Designing a minibinder against a Pseudonocardia NTF2 family protein

The target was a nuclear transport factor 2 (NTF2) family protein from Pseudonocardia, or possibly one domain of it. Its site combined a helix with neighbouring strands and loops, forming a largely hydrophobic surface with several polar and charged residues.

Target sequence: MNVEFVNDMPESRPTTDPLSTASAVPYPALTRAARELFRSIDAMDVAAVLEMFAEDCALRFANQERVLGRSGVRQVIEALFSGIRALNHSITGLWSGTWERGAVVSVESEVTYTGLDGVRLEPLPATSTLRIERGLIQDFRVFMDPSPLFPTET

Starting binder, 66 residues: QKKKKDENQKKLKKAVKPAEKLLEKKGKKKGNPDIFKKLKKKLKKALKKNDFRGVFYLIFIILFTL

Predicted structure:
Amino acid sequence: MNVEFVNDMPESRPTTDPLSTASAVPYPALTRAARELFRSIDAMDVAAVLEMFAEDCALRFANQERVLGRSGVRQVIEALFSGIRALNHSITGLWSGTWERGAVVSVESEVTYTGLDGVRLEPLPATSTLRIERGLIQDFRVFMDPSPLFPTET
Amino acid sequence: QKKKKDENQKKLKKAVKPAEKLLEKKGKKKGNPDIFKKLKKKLKKALKKNDFRGVFYLIFIILFTL
């Protein structure tokens, strides 16, 4: 165990805990923001989703080029919603940390899609990161393997 | 039977308009017209067949691989 703390806390702190973190944003507020984002996505509420993003935000699916701004995010989520009847995120893990401009939340989930024909597909694992600046999502990244969405022959 | 099939196809065509717009935008930007033309044809074919799973998959290709 490293007995030296690498955070930038003042030298005159009354106590030192080697496992403590110097997170600037309370964990409950970050988890509420993440849960609210996915609740808005699951409601398929484009306006509510966009209000959580900074105007000059970025969004990235896997290896794709970054999508810039709220208008770009709108195009992506409208395209996603156009091909499904419903989706649902079951959050299985939440973690928080910091980046150079604020807080970051990492989310693990199982995503269940319902096709336009009403057929519900098997849940898919996904992970997302939300980089927060001034209370808004500045950078949103999504990673998942979409290959199981192909019809299964049984 | 015919009436229900035509109604479903009409709903499906409406639903995929945002995905078609995104596909056209990406095609202008990426400069690979062959793959975007092929995807557009596959999307039209899936729509004519009421292939809801095929439409869903093609939208995910547009989102995750292009």

All structures and outcomes here were computed, so every statement about binding reflects a prediction rather than a measurement. The binder met the site mainly through helices 1 and 3. Each design was made from the template, meaning the best design so far, and mutations always refer to the binder.

1. The Ile59→Leu variant was predicted to lose affinity. In helix 3, Ile59 had rested against target Gly83, whereas the leucine variant could not be placed reliably. Since the two side chains are isomers, shape probably mattered beside this glycine.

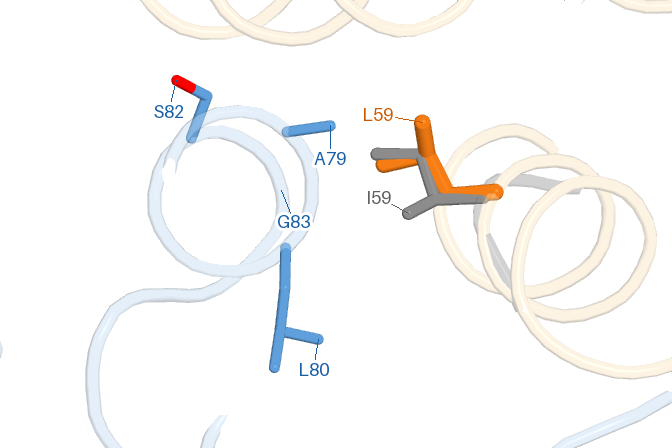
Ile59→Leu near target Ala79 and Gly83, with the old side chain gray, the new one orange and target residues blue. Throughout, dashed lines are the polar contacts of just the one model drawn; the description keeps to bonds found in a majority of the models.

2. Given Phe64→Thr, binding was expected to diminish. The ring, late in helix 3, had lain against target Phe61, Met144 and Pro146. No dependable complex emerged with threonine, which was presumably too small and polar to cover that patch.

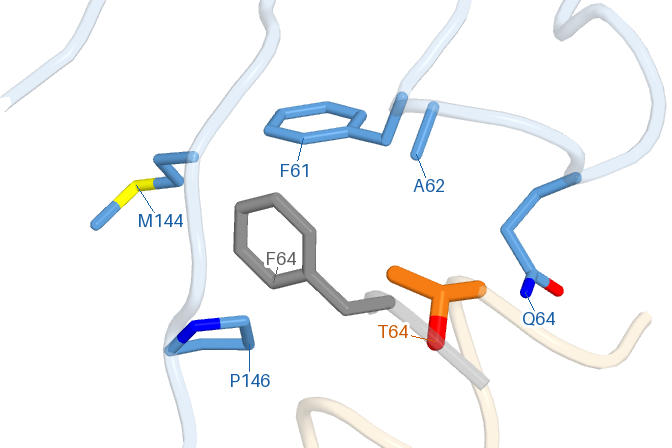
Phe64→Thr with target Phe61, Met144 and Pro146.

3. With Phe52→Ala, the binder's modelled hold was about unchanged. Alanine still met target Leu116 and Asp117, suggesting that this helix 3 ring was dispensable. Elsewhere, binder Lys29 gained a salt bridge to target Glu65, while binder Arg53 lost its hydrogen bonds to the target backbone. The template was kept.

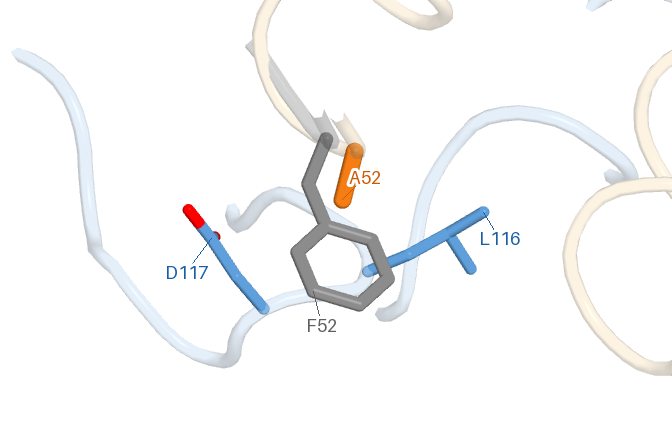
Phe52→Ala beside target Leu116 and Asp117.

4. When Val16→Ile + Lys30→Arg + Leu66→Val went into the binder, predicted affinity roughly held. Ile16 sat more fully against target Ser82, loop position 30 still only grazed the target, and Val66 kept the hydrogen bond to target Gln64, a backbone interaction that needs no particular side chain. None was adopted.

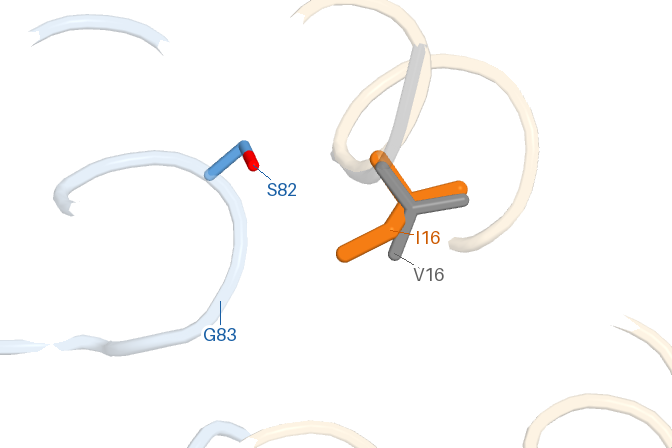
Val16→Ile beside target Ser82 and Gly83.

5. Under Arg53→Gln + Leu63→Met + Phe64→Ile, computed affinity went down sharply, leaving no credible binding arrangement. Arg53 had hydrogen-bonded to the backbone of target Pro148 and Leu149, and Leu63 had nestled among target Phe61, Val76 and Leu80. Losing the Phe64 ring may have contributed, as in design 2.

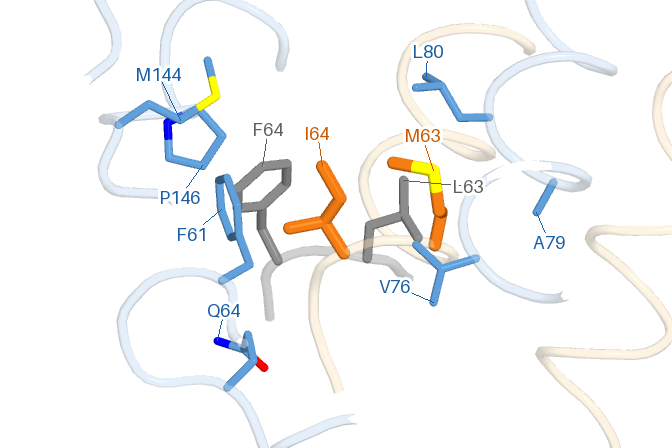
Leu63→Met + Phe64→Ile with target Phe61, Val76, Leu80 and Met144.

6. The Lys25→Gly + Ile59→Lys + Leu63→Asn variant was predicted to lose much of its affinity, and its placement was uncertain. Glycine removed the side chain that had hydrogen-bonded to target Gln75. The other mutations put charged or polar groups at hydrophobic contacts, where shedding water was probably costly.

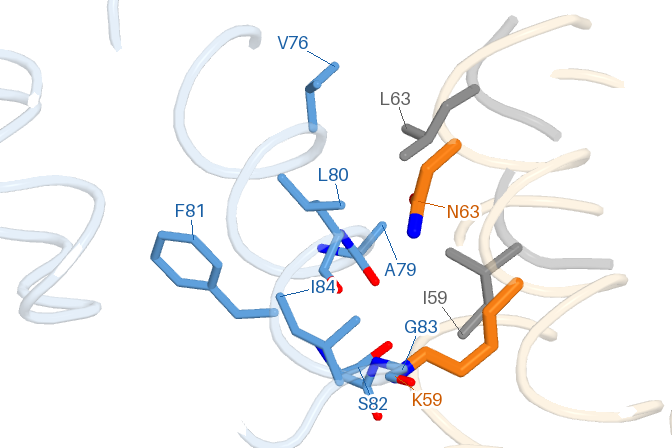
Ile59→Lys + Leu63→Asn, overlaid on the template's pose, near target Val76, Leu80 and Gly83.

7. Given Leu22→Glu + Phe52→Ser + Phe56→Leu, weaker binding was expected. Leu22 had touched target Ala79, an unlikely partner for a carboxylate, and Phe56 had reached target Ile84, Tyr113, Leu121 and Leu149. The new complex was too uncertain to interpret, and no single mutation could be blamed.

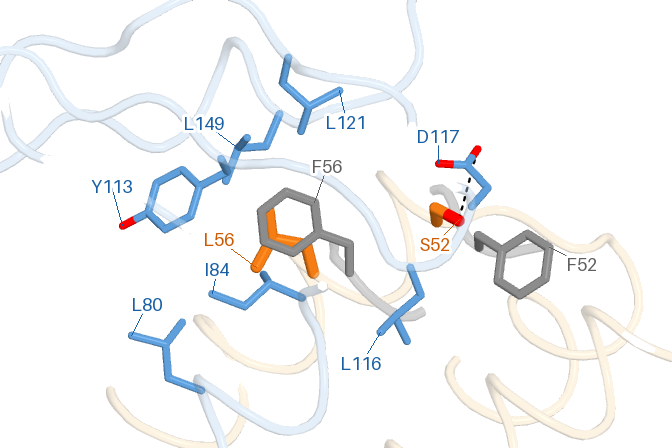
Phe52→Ser + Phe56→Leu with target Ile84, Tyr113, Leu116 and Asp117.

8. With Arg53→Glu + Tyr57→Pro + Phe60→Val, the modelled hold loosened greatly, and no clear pose remained. Tyr57 had contacted target Phe150, and Phe60 target Leu80, Tyr113, Met144 and Leu149. Proline may have distorted helix 3, valine offered less reach, and glutamate could not donate arginine's hydrogen bonds.

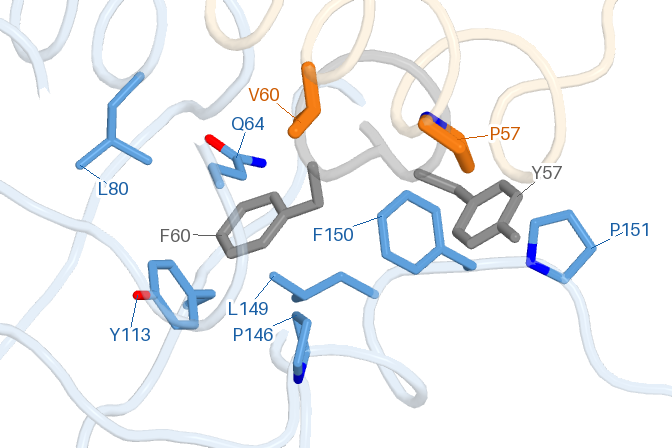
Tyr57→Pro + Phe60→Val with target Leu80, Tyr113, Leu149 and Phe150.

9. When Arg53→Leu + Phe60→Arg + Phe64→Trp were introduced, predicted affinity fell steeply. Without a trustworthy structure, the causes could only be inferred: lost hydrogen bonds at position 53, a charge facing hydrophobic residues at 60, or excess bulk at 64.

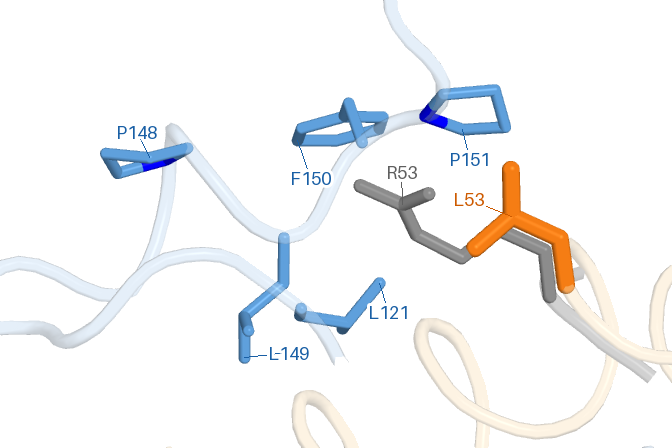
Arg53→Leu, overlaid on the template's pose, near target Leu121, Pro148 and Leu149.

10. Under Val16→Arg, computed affinity went down, and the binder found no convincing position. This helix 1 valine had only brushed target Ser82, so its contacts did not explain the loss.

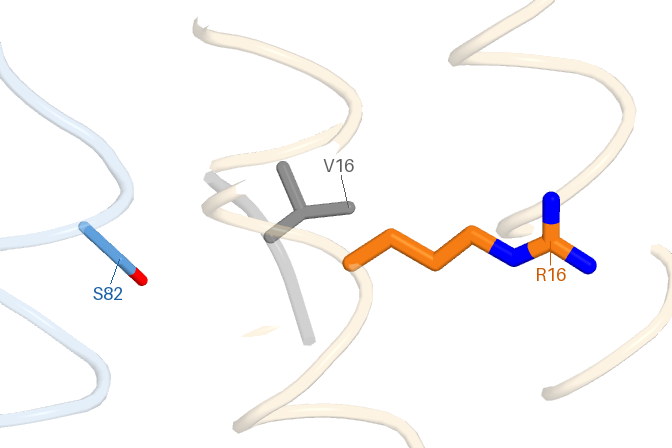
Val16→Arg beside target Ser82.

11. The Ala15→Val + Pro18→Arg + Leu63→Asp variant was predicted to bind far more weakly, with its geometry unresolved. Ala15 had made a backbone hydrogen bond to target Ser82, and Pro18 had leaned on target Glu78 and Ser82. Burying aspartate in Leu63's hydrophobic surroundings was one plausible penalty.

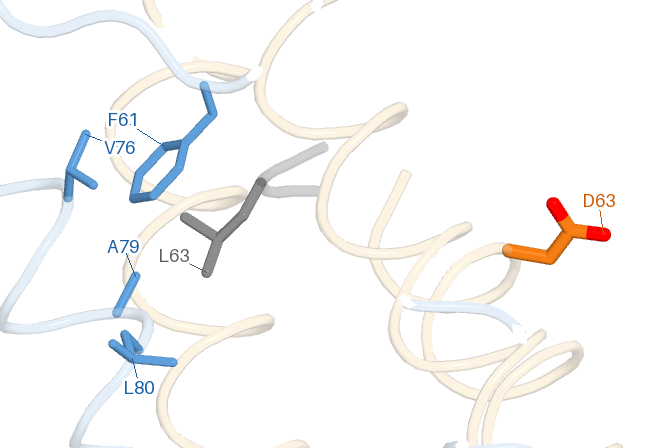
Leu63→Asp, overlaid on the template's pose, among target Phe61, Val76 and Leu80.

12. Given Lys30→His + Tyr57→Lys + Leu63→Ile, binding was expected to improve. Ile63 kept target Phe61 and Leu80 while exchanging Val76 for Ala79. Lys57 still lay against target Phe150, as lysine's long aliphatic chain allows, and His30 remained peripheral. Binder Lys29 gained a salt bridge to target Glu65, and binder Phe60 reached target Phe150, although Arg53 of the binder lost its hydrogen bonds. The credit could not be divided, and all three mutations entered the template.

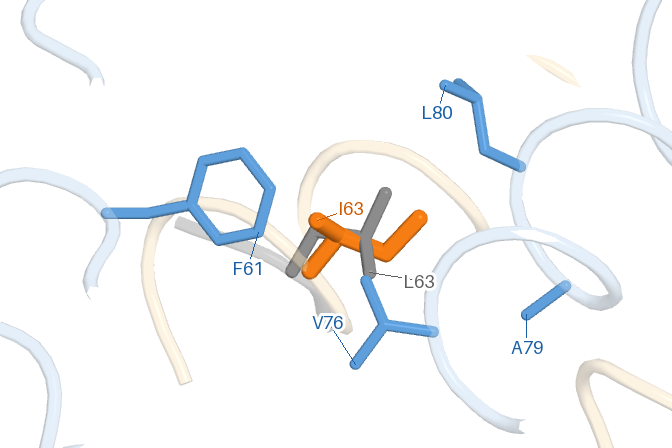
Leu63→Ile among target Phe61, Val76, Ala79 and Leu80.

13. With Leu12→Gln + Pro18→Val + Phe52→Met, the modelled hold loosened. Position 18 shifted from target Ala79 and Ser82 to Glu78 and Ala79, while Gln12 and Met52 kept their predecessors' contacts. These small changes offered no clear explanation.

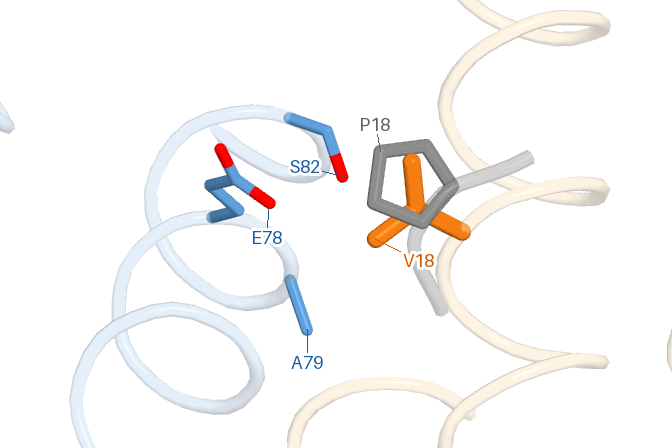
Pro18→Val beside target Glu78, Ala79 and Ser82.

14. When Ala19→Ile + Lys29→Gln + Ile61→Thr were introduced, predicted affinity stayed about level. Ile19 made fuller contact with target Ala79, and Thr61 still touched target Phe150. Gln29 gave up the salt bridge to target Glu65, which was therefore probably either minor or offset by new packing. The template did not change.

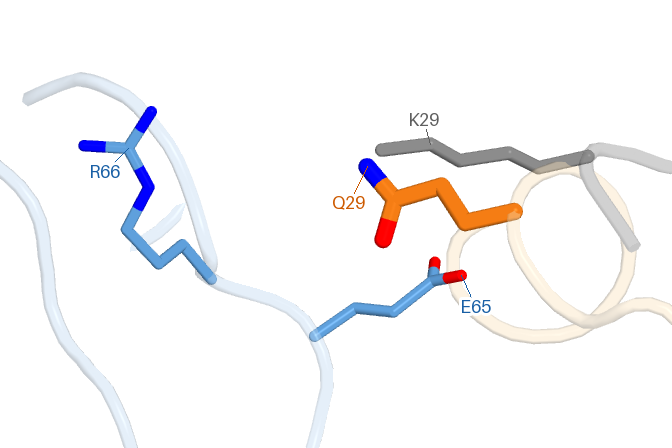
Lys29→Gln beside target Glu65 and Arg66.

15. Under Lys57→Tyr + Phe60→Ile + Phe64→Gly, computed affinity went down. Tyr57 added contact with target Leu149, but Ile60 merely skimmed the surface, no longer reaching target Tyr113 or Phe150. Gly64 retained the backbone hydrogen bond to target Gln64 while losing target Phe61 and Met144. The packing of the two phenylalanines thus appeared valuable.

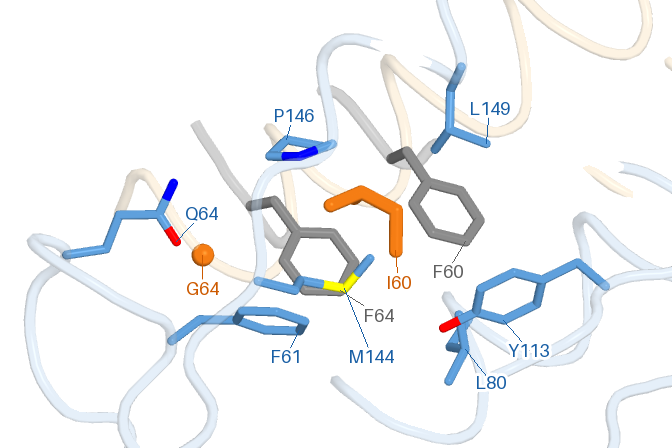
Phe60→Ile + Phe64→Gly with target Phe61, Leu80, Tyr113 and Met144.

16. The Asn8→Leu + Pro18→Lys + Lys25→Ser variant was predicted to gain a great deal of affinity. Where proline had touched target Ala79 and Ser82, Lys18 kept Ala79 and formed a salt bridge with target Glu78. Removing proline may also have steadied helix 1. Leu8 came lightly against target Arg85 and Leu116, and Ser25 engaged target Gln75 less than lysine had. Position 18 offered the most plausible explanation, although it was not tested alone. All three mutations were carried forward.

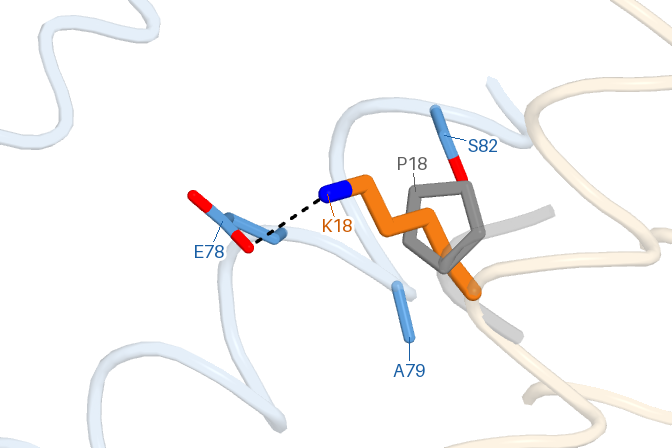
Pro18→Lys beside target Glu78, Ala79 and Ser82.

17. Given Phe56→Leu, stronger binding was expected. Leucine kept target Ile84 and traded Tyr113, Leu121 and Leu149 for Phe150, which binder Arg53 now also contacted. The smaller side chain perhaps let helix 3 settle more favorably, and it joined the template. The same mutation had been part of design 7, whose loss may have reflected its companions or the earlier template.

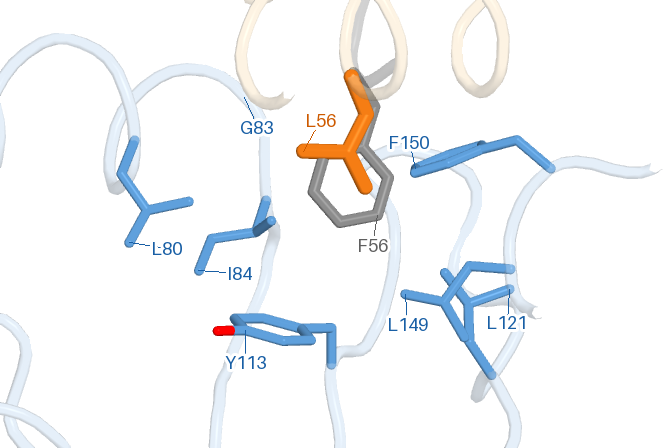
Phe56→Leu among target Ile84, Tyr113, Leu149 and Phe150.

18. With Leu12→Met + Ala19→Ile + Thr65→Asn, the modelled hold loosened. Asn65 gained a backbone hydrogen bond to target Gln64, while positions 12 and 19 stayed marginal. Binder Leu22, Ser25 and Phe52 lost interactions with target Ala79, Gln75 and Leu116, respectively, which may have outweighed gains elsewhere.

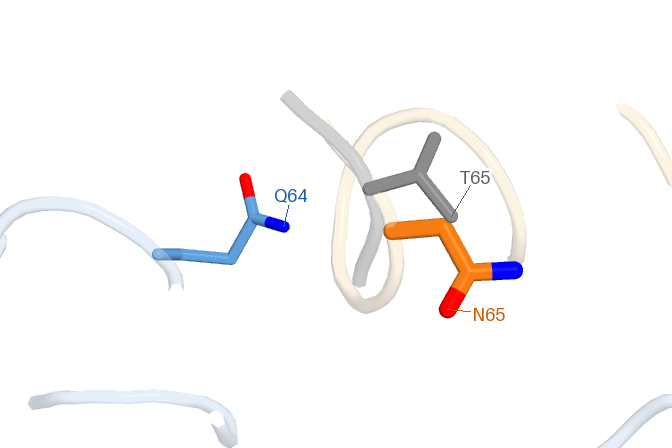
Thr65→Asn beside target Gln64.

19. When Leu56→Lys + Lys57→Tyr + Ile59→Pro went into the binder, predicted affinity fell drastically, with no reliable complex. Leu56 had contacted target Ile84 and Phe150, and Ile59 target Ala79. A charge at the first position and a helix-breaking proline at the second were both likely liabilities.

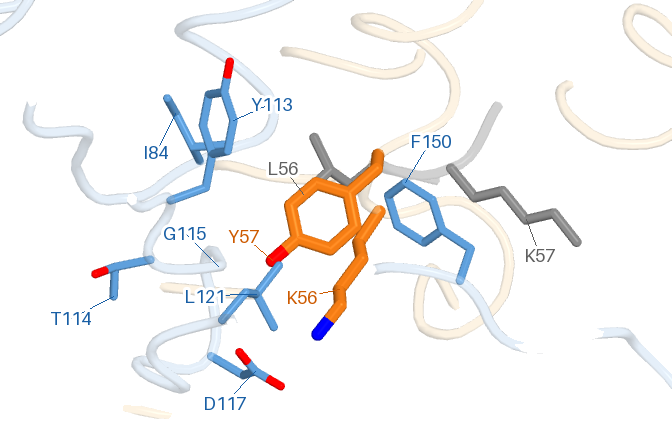
Leu56→Lys + Lys57→Tyr, overlaid on the template's pose, near target Ile84, Tyr113 and Phe150.

Design 17 was the best overall, with far stronger predicted binding than the starting binder. It carried Asn8→Leu + Pro18→Lys + Lys25→Ser + Lys30→His + Phe56→Leu + Tyr57→Lys + Leu63→Ile.

Final binder: QKKKKDELQKKLKKAVKKAEKLLESKGKKHGNPDIFKKLKKKLKKALKKNDFRGVLKLIFIIIFTL

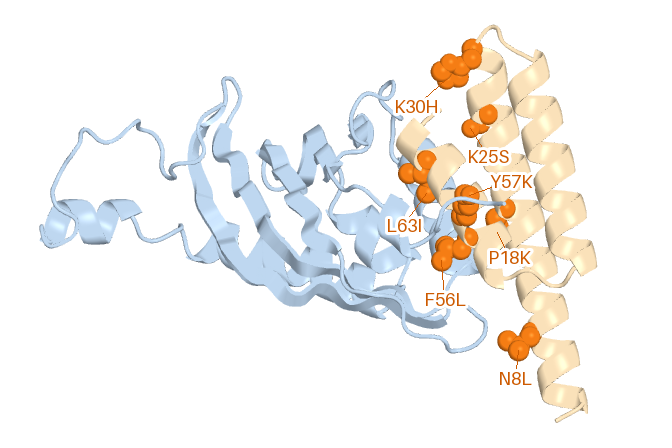
The final complex, with the target pale blue, the binder pale orange and side chains that differ from the start as orange spheres.

The predictions favored a closely fitted hydrophobic face on binder helix 3. Phenylalanine suited position 60, against target Leu80, Tyr113, Met144, Pro146 and Phe150, and position 64, against target Phe61, Met144 and Pro146. Aliphatic residues completed that face: leucine at 56 and isoleucine at 59 and 63. Alongside it, binder Arg53 and Lys57 laid long side chains against target Phe150. On helix 1, the favored design paired Lys18 with target Glu78 and set Leu22 against target Gln75, Val76 and Ala79. Binder positions 30, 52 and 66 appeared more tolerant.

The predictions disfavored designs that replaced Phe60 or Phe64, put proline in helix 3 or arginine at 16, or brought charged or polar side chains into positions 56, 59, 60, 63 and 64. Much of this rested on combined mutations, so the firmest preferences were those tested singly: Leu over Phe at 56, Ile over Leu at 59, Phe over Thr at 64 and Val over Arg at 16.